# Side chains at a nanobody interface with archaemetzincin

The target was archaemetzincin from Desulfurococcaceae.

Target sequence: MTRIILVPLTSYGVLEYLDALSEAIREAFEKSGVRVELTTWSEVVKPPIKCFSWERRQYLANCVADYLHSTIRLAGVDDDTVILGIGYLDGFEEDFNFIFGLALKNTRTAVVFTKRLKPEFYGQPPDFNLYFERLVKECVHELGHLAGLDHCITPGCVMNYSNDILGVDSKSRFFCEKCSLAIKHYMSSTK

Starting nanobody sequence: QVQLVETGGGLVQPGGSLRLSCTASGFPLVYSHMNWVRQAPGKGLEWLSGIDGPSGNTYYADSVKGRFTISRDNAKNTLYLQMNSLQPDDTAVYFCAKNQGNRQAGENVGALDIWGQGTQVTVSS

Backbone model:
Amino acid sequence: MTRIILVPLTSYGVLEYLDALSEAIREAFEKSGVRVELTTWSEVVKPPIKCFSWERRQYLANCVADYLHSTIRLAGVDDDTVILGIGYLDGFEEDFNFIFGLALKNTRTAVVFTKRLKPEFYGQPPDFNLYFERLVKECVHELGHLAGLDHCITPGCVMNYSNDILGVDSKSRFFCEKCSLAIKHYMSSTK
Amino acid sequence: QVQLVETGGGLVQPGGSLRLSCTASGFPLVYSHMNWVRQAPGKGLEWLSGIDGPSGNTYYADSVKGRFTISRDNAKNTLYLQMNSLQPDDTAVYFCAKNQGNRQAGENVGALDIWGQGTQVTVSS
């Protein structure tokens, strides 16, 4: 059974959702016939200032993911455990003005940047349920990559590539049938 | 159907000012990263400026920094370029363009997927 550890990168916009988010992620994988074990890291792992671009007012995603990986592994978490960082931050990567998340398969580490998932970021009123739905979709998407999936063109699949918030809102939190079969194959081949 | 339409070009004297407009149809500017690009006679495309629709953060090429100002009005779904202190070497066709999703453009204009038809700006005595 794949172990996943959720790591808050900020307290704001993250801590109050972690328990519900863990359950929603577990349910999304279970709907695909896959059981996962989720736990939550007890401390906020604040990204280092060297990852922040003052010009862009954004965090470099690869830098944050590398720091998260190193920090958690040095604390004794084994290499088989998947690490998912979640933070109220605005992320970018080389060749991208922004990203919602990044998955590094080699280190079994992913990060989700939630600032652009907030309705307020787009000048809209606060919406607790919409933010949470977006959190679940993005977390499940990045975990899908760590489980061996590529992007999917099946309408509504959580593995659809979403390059803006409209794309996130137009897909579900669940894997399509093809992706579900692929996850079962990949994860049964591990351990 | 997705469309960008530039207006506001024309003839202006050196030292003058001009304001270009770009009206977007078929997508909201508030979710997009938008740019101005120009092409002078006999030259390649030159990226000038960009704006991240949601955050409002703006970016400028060194050649226009301090003289040009990018802005947008999300309610009108319209992008603007205010051009001041115009010189003859600013003569070009000016395009507005949208990034391919979240892909970075800057000096790599190949990452722009939706283009307007362009508007001519001529700076001449």

All structures were computed rather than measured, as was each verdict on whether a mutation strengthened, weakened or preserved binding.

## 1. Q104D

With Q104D, predicted binding was about level with the starting nanobody, which remained the template, the best design so far. In the binder's CDR3 loop, Gln104 lay against target Asp95, Phe96 and Asn97 and shared a backbone hydrogen bond with Asp95. Asp104 kept these contacts and added a salt bridge to target Arg56. The cost of stripping water from the charges may have offset their attraction.

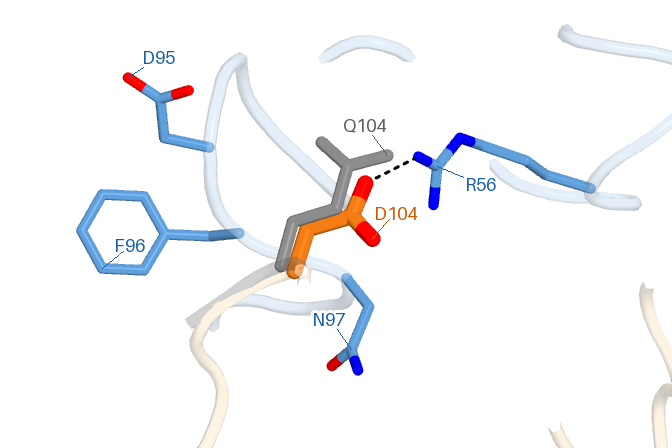
Q104D beside target Arg56, Asp95, Phe96 and Asn97, with the old side chain gray, the new one orange and target residues blue. Only one of the repeated predictions is pictured each time, with dashes for its possible hydrogen bonds; the text counts only contacts that most of the models share.

## 2. V30I and P54I

The V30I/P54I variant was dropped, with far worse computed binding. Binder Val30 in CDR1 had only grazed target Tyr122, while Pro54 in CDR2 had rested on the target's helical Phe121 and Tyr122. The mutant could not be placed reliably. Branched isoleucine may have been too bulky against those rings, although neither mutation was tested alone.

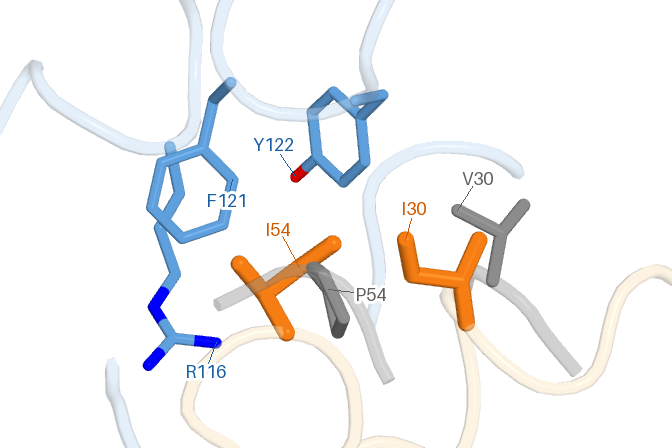
P54I and V30I with target Arg116, Phe121 and Tyr122.

## 3. Y31W, N57K and N102K

The Y31W/N57K/N102K mutant was expected to bind far less avidly than the template. Binder Tyr31 had contacted target Tyr122, Ile165 and Leu166 and hydrogen-bonded to Gln124, while binder Asn57 had brushed target Arg56.

In CDR3, Asn102 had nestled against target Phe96, Phe98 and Asn163, with hydrogen bonds to Tyr161 and the backbones of Asn97 and Phe98. A long, charged lysine probably could not replace that short amide, but no trustworthy complex emerged to show which mutation mattered.

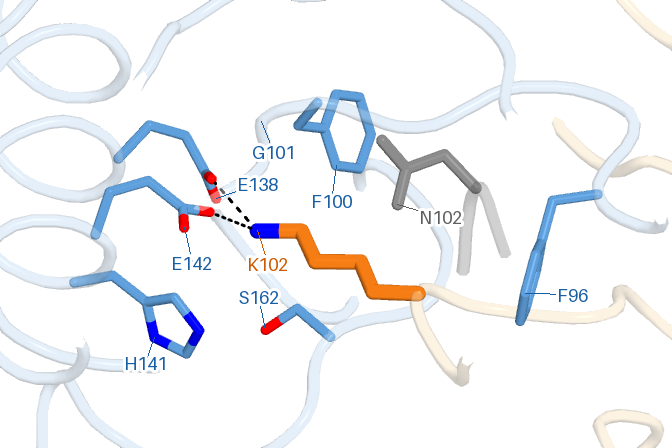
N102K, with the old binder laid onto the new pose, near target Phe96, Phe100, His141 and Glu142.

## 4. P54F and N102W

P54F with N102W gave a candidate predicted to be much looser than the template, with no dependable binding mode. Large rings replaced compact binder residues that had faced target Phe121 and Tyr122 at position 54, and Phe96 and Phe98 at position 102. Aromatic rings can stack well given room, which may have been lacking here.

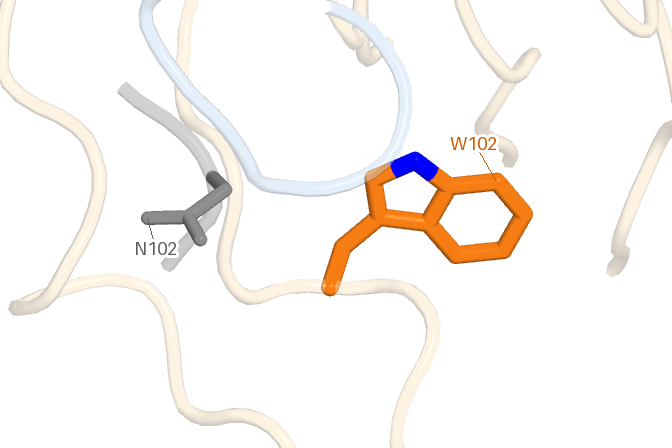
N102W, with the old binder laid onto the new pose and no target residue close enough to draw.

## 5. P54I, N102Y and Q104T

The P54I/N102Y/Q104T variant was set aside because modelled binding fell sharply, and its position on the target was uncertain. The mutations altered both the CDR2 contact with target Phe121 and Tyr122 and the CDR3 stretch along target Asp95 to Phe98. Crowding at either site was a plausible cause.

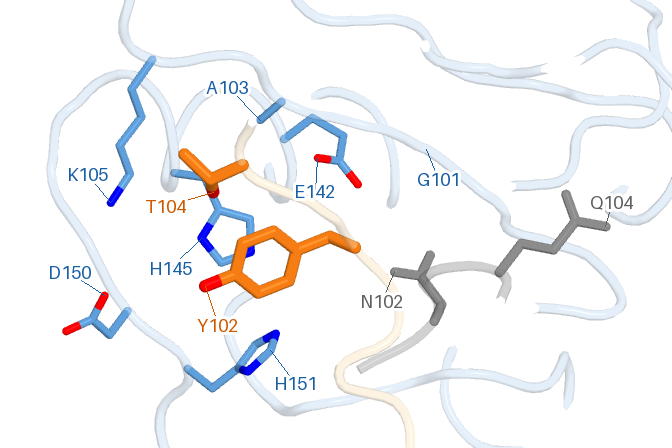
N102Y and Q104T, with the old binder overlaid on the new pose, near target Glu142, His145 and His151.

## 6. Y31S, S55F and N57D

The Y31S/S55F/N57D mutant was predicted to hold the target far less avidly and yielded no credible complex. Serine removed the binder's Tyr31 ring, which had covered target Tyr122, Ile165 and Leu166. Binder Ser55 and Asn57 had only skimmed target Phe121 and Arg56, respectively. The lost hydrophobic packing was a likely contributor, though added bulk or charge in CDR2 could also have hurt.

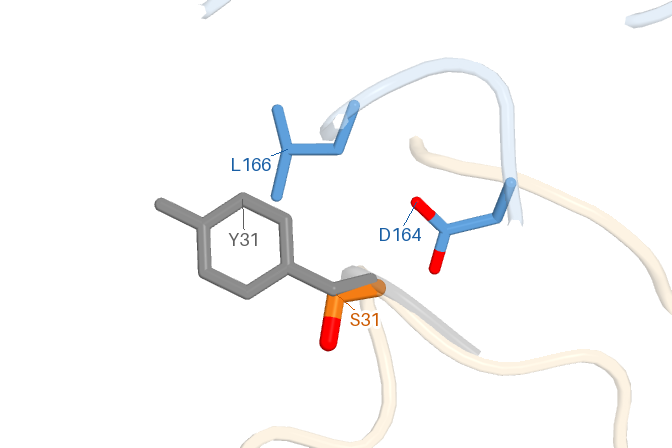
Y31S, with the old binder overlaid on the new pose, near target Asp164 and Leu166.

## 7. P54D, G101Q and N102L

Together, P54D, G101Q and N102L made predicted binding much looser, leaving the new contacts unresolved. Binder Asp54 put a charge where proline had met aromatic rings, and Gln101 added bulk where glycine had just reached target Asn163. Leu102 resembled asparagine in size but lacked its hydrogen-bonding amide. Any of these could have been responsible.

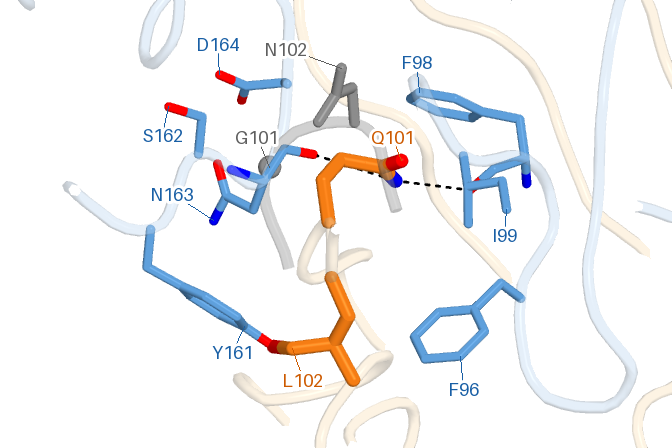
N102L and G101Q, with the old binder laid onto the new pose, near target Phe96, Phe98, Tyr161 and Asn163.

## 8. D52N

The D52N variant was rejected, with far weaker computed binding and no reliable placement. Asp52 in CDR2 had formed a salt bridge with Arg116 on a target helix. Asparagine preserved the shape while removing the charge, so this lone mutation suggested that the ion pair anchored the interface.

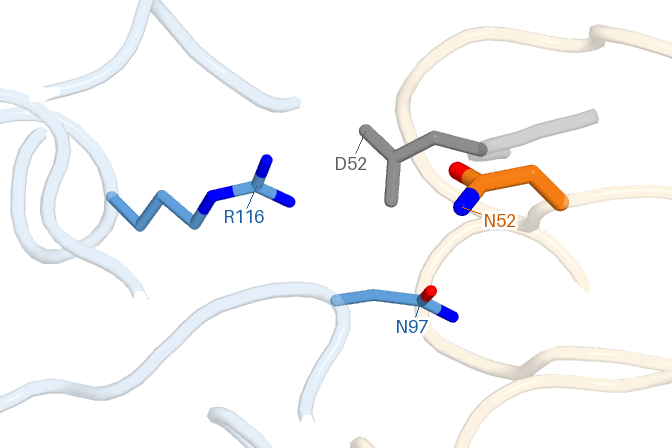
D52N with target Asn97 and Arg116.

## 9. V30E, R103T and Q104Y

The V30E/R103T/Q104Y mutant was expected to bind much less avidly than the template. Binder Val30 had sat at the edge of target Tyr122, Arg103 against target Phe96, and Gln104 along target Asp95 to Asn97. Without a convincing model of the new complex, the contacts did not explain the loss.

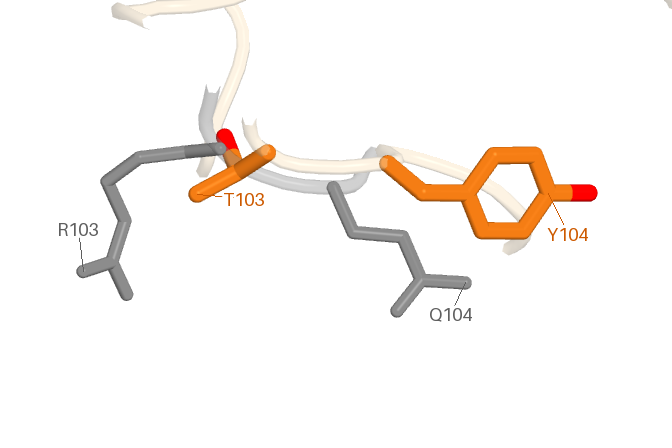
Q104Y and R103T, with the old binder overlaid on the new pose and no target residue near enough to draw.

## 10. P54A, N57I and Q104D

The candidate carrying P54A, N57I and Q104D was predicted to bind more tightly and became the template. Binder Ala54 retained proline's packing against target Phe121 and Tyr122. Ile57 leaned on target Arg57, where asparagine had merely brushed Arg56, and Asp104 again paired with target Arg56. Elsewhere, binder Arg103 gained a backbone hydrogen bond to target Asn97 but lost its packing against Phe96, and binder His33 lost its hydrogen bond to Asn97.

Since Q104D alone had been neutral, the CDR2 mutations probably contributed, perhaps through isoleucine meeting the hydrocarbon stem of arginine.

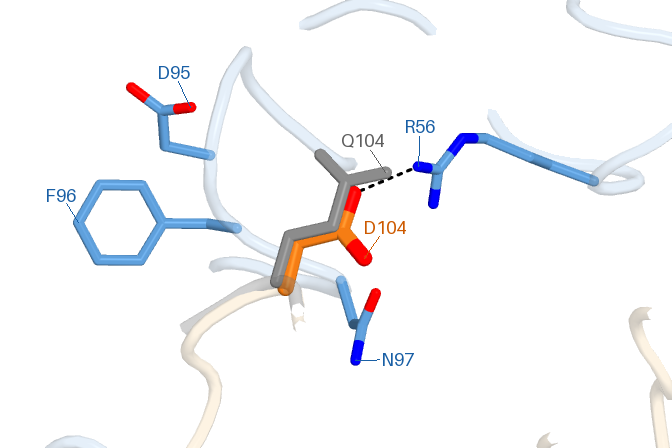
Q104D with target Arg56, Asp95, Phe96 and Asn97.

## 11. Y31H and G101K

The Y31H/G101K variant was discarded, as it was modelled to bind far worse than the new template and had no well-defined pose. The smaller, more polar His31 may have served the target's Tyr122, Ile165 and Leu166 patch poorly. Alternatively, binder Lys101 may not have fitted where glycine had bordered target Asn163.

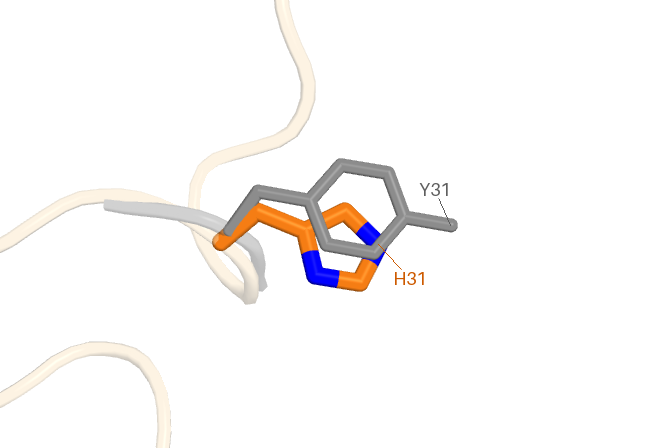
Y31H, with the old binder laid onto the new pose and no target residue within drawing range.

## 12. N102L

The N102L mutant was predicted to bind far less avidly and could not be positioned with confidence. In the template, binder Asn102 hydrogen-bonded to target Tyr161 and to the backbones of Asn97, Phe98 and Asn163. This candidate isolated the position: despite the neighbouring phenylalanines, the site apparently needed a compact polar amide rather than a hydrophobic group of similar size.

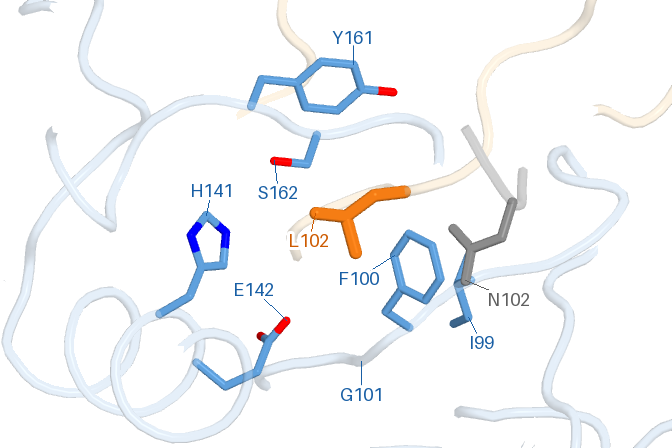
N102L, with the old binder overlaid on the new pose, near target Ile99, Phe100, Tyr161 and Ser162.

## 13. G106R

G106R tightened predicted binding and was carried into the template. Gly106 in CDR3 had made no lasting contact, whereas Arg106 reached target Glu55 to form a salt bridge. Binder Tyr59 also settled against Glu55. These gains seemingly outweighed any repulsion between the new arginine and nearby target Arg56.

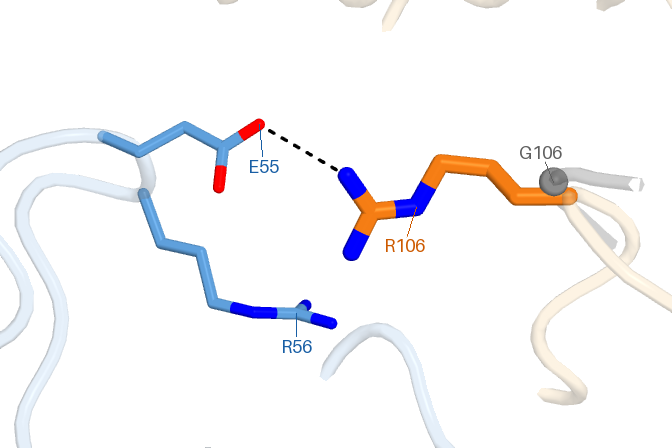
G106R with target Glu55 and Arg56.

## 14. G101Q and N102H

The G101Q/N102H variant was dropped for much poorer computed binding, and its new contacts were uncertain. Although histidine can form hydrogen bonds, its ring probably could not reproduce those of binder Asn102 with target Phe98 and Tyr161. Replacing binder Gly101 beside target Asn163 may have added strain.

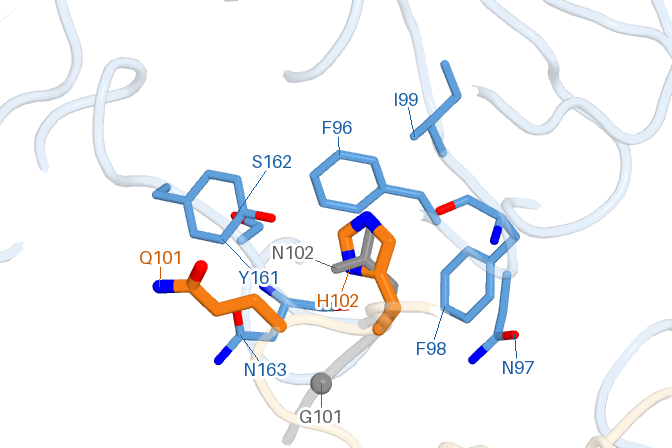
N102H and G101Q with target Phe96, Asn97, Phe98, Tyr161 and Asn163.

## 15. R103K

The R103K mutant was expected to bind about as well as the template, which kept its arginine. Binder Lys103 gave up the packing against target Phe96 but preserved the positive charge and the backbone hydrogen bond to target Asn97. That packing therefore appeared to contribute little.

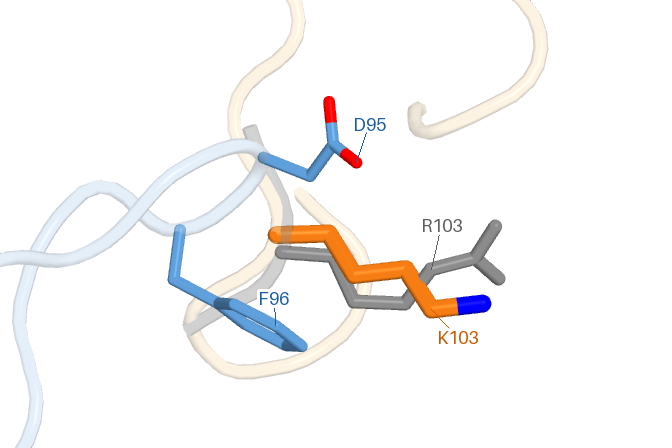
R103K with target Asp95 and Phe96.

## 16. H33Y and V109L

H33Y with V109L gave tighter predicted binding, and both mutations entered the template. In CDR1, Tyr33 lay against target Asn97 and Phe98 as histidine had, and the longer side chain added a hydrogen bond to target Arg116. Binder position 109 made no persistent target contact as either valine or leucine. Tyr33 was thus the likelier source of the gain, though an indirect effect of Leu109 remained possible.

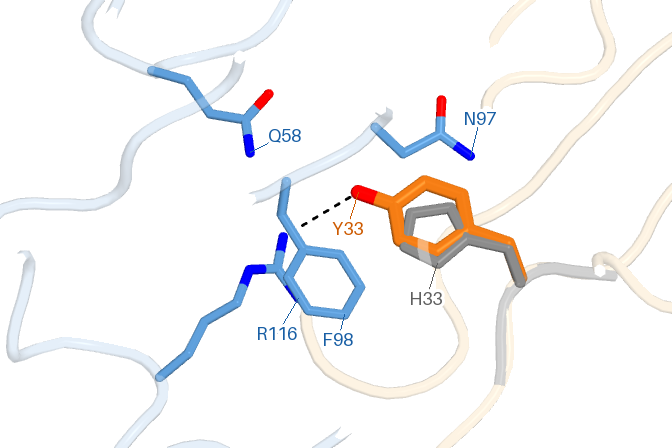
H33Y with target Gln58, Asn97, Phe98 and Arg116.

## 17. Y33F and R103G

The Y33F/R103G variant was modelled to bind worse and was not kept. Lacking the hydroxyl, binder Phe33 still touched target Asn97 but lost the Arg116 hydrogen bond and the Phe98 packing. Binder Gly103 kept its backbone bond to target Asn97 but no longer contacted Phe96. The result supported a role for the hydroxyl, although glycine could also have loosened CDR3.

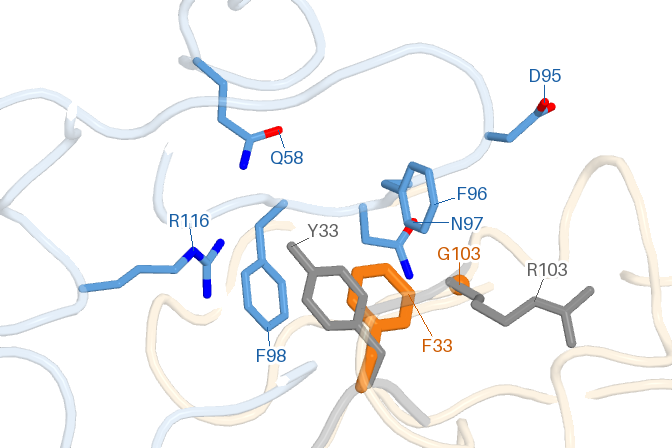
Y33F and R103G with target Phe96, Asn97, Phe98 and Arg116.

## 18. V30I, Y33S and D52Q

The V30I/Y33S/D52Q mutant was expected to bind far less avidly than the template. Binder Ile30 met target Tyr122 as valine had. However, Ser33 scarcely reached target Asn97 and lost its contacts with Phe98 and Arg116, while Gln52 offered target Arg116 a hydrogen bond in place of the salt bridge. Binder Ile57 and Tyr59 also lost their packing along target Glu55 to Arg57, suggesting that a weaker hold around Arg116 unsettled neighbouring contacts.

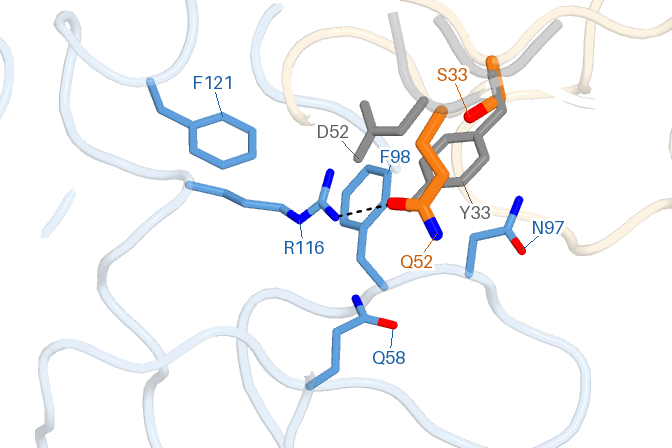
D52Q and Y33S with target Asn97, Phe98, Arg116 and Phe121.

## What the target favored

The best design was candidate 16, predicted to bind far better than the start and modelled with a confident interface. It carried H33Y, P54A, N57I, Q104D, G106R and V109L.

Final nanobody sequence: QVQLVETGGGLVQPGGSLRLSCTASGFPLVYSYMNWVRQAPGKGLEWLSGIDGASGITYYADSVKGRFTISRDNAKNTLYLQMNSLQPDDTAVYFCAKNQGNRDARENLGALDIWGQGTQVTVSS

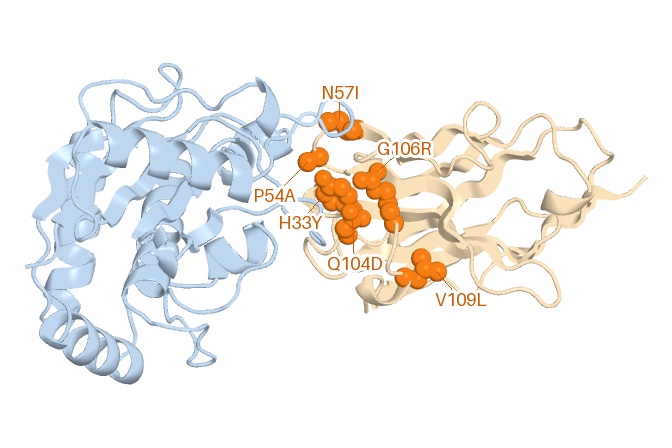
The whole final complex, with the target pale blue, the binder pale orange and side chains that differ from the start as orange spheres.

The predictions most clearly favored a negative charge at binder position 52, facing target Arg116, and asparagine at 102, hydrogen-bonded to the target's Phe98 backbone and Tyr161. Even replacements of similar size at either position sharply reduced computed binding.

Around these anchors, they favored binder Tyr33 reaching target Arg116 and binder Arg106 pairing with target Glu55. Evidence from combined mutations also pointed to Tyr31 on the target's hydrophobic patch, a small residue at 54 against target Phe121 and Tyr122, and isoleucine at 57. Binder positions 103 and 104 hydrogen-bonded through the backbone and were more forgiving, accepting arginine or lysine and glutamine or aspartate, respectively.

The predictions argued against neutralizing binder Asp52 or replacing Asn102. More tentatively, because these mutations never came alone, they disfavored bulk or charge at 54, long side chains at 101, and loss of the tyrosine at 31 or 33.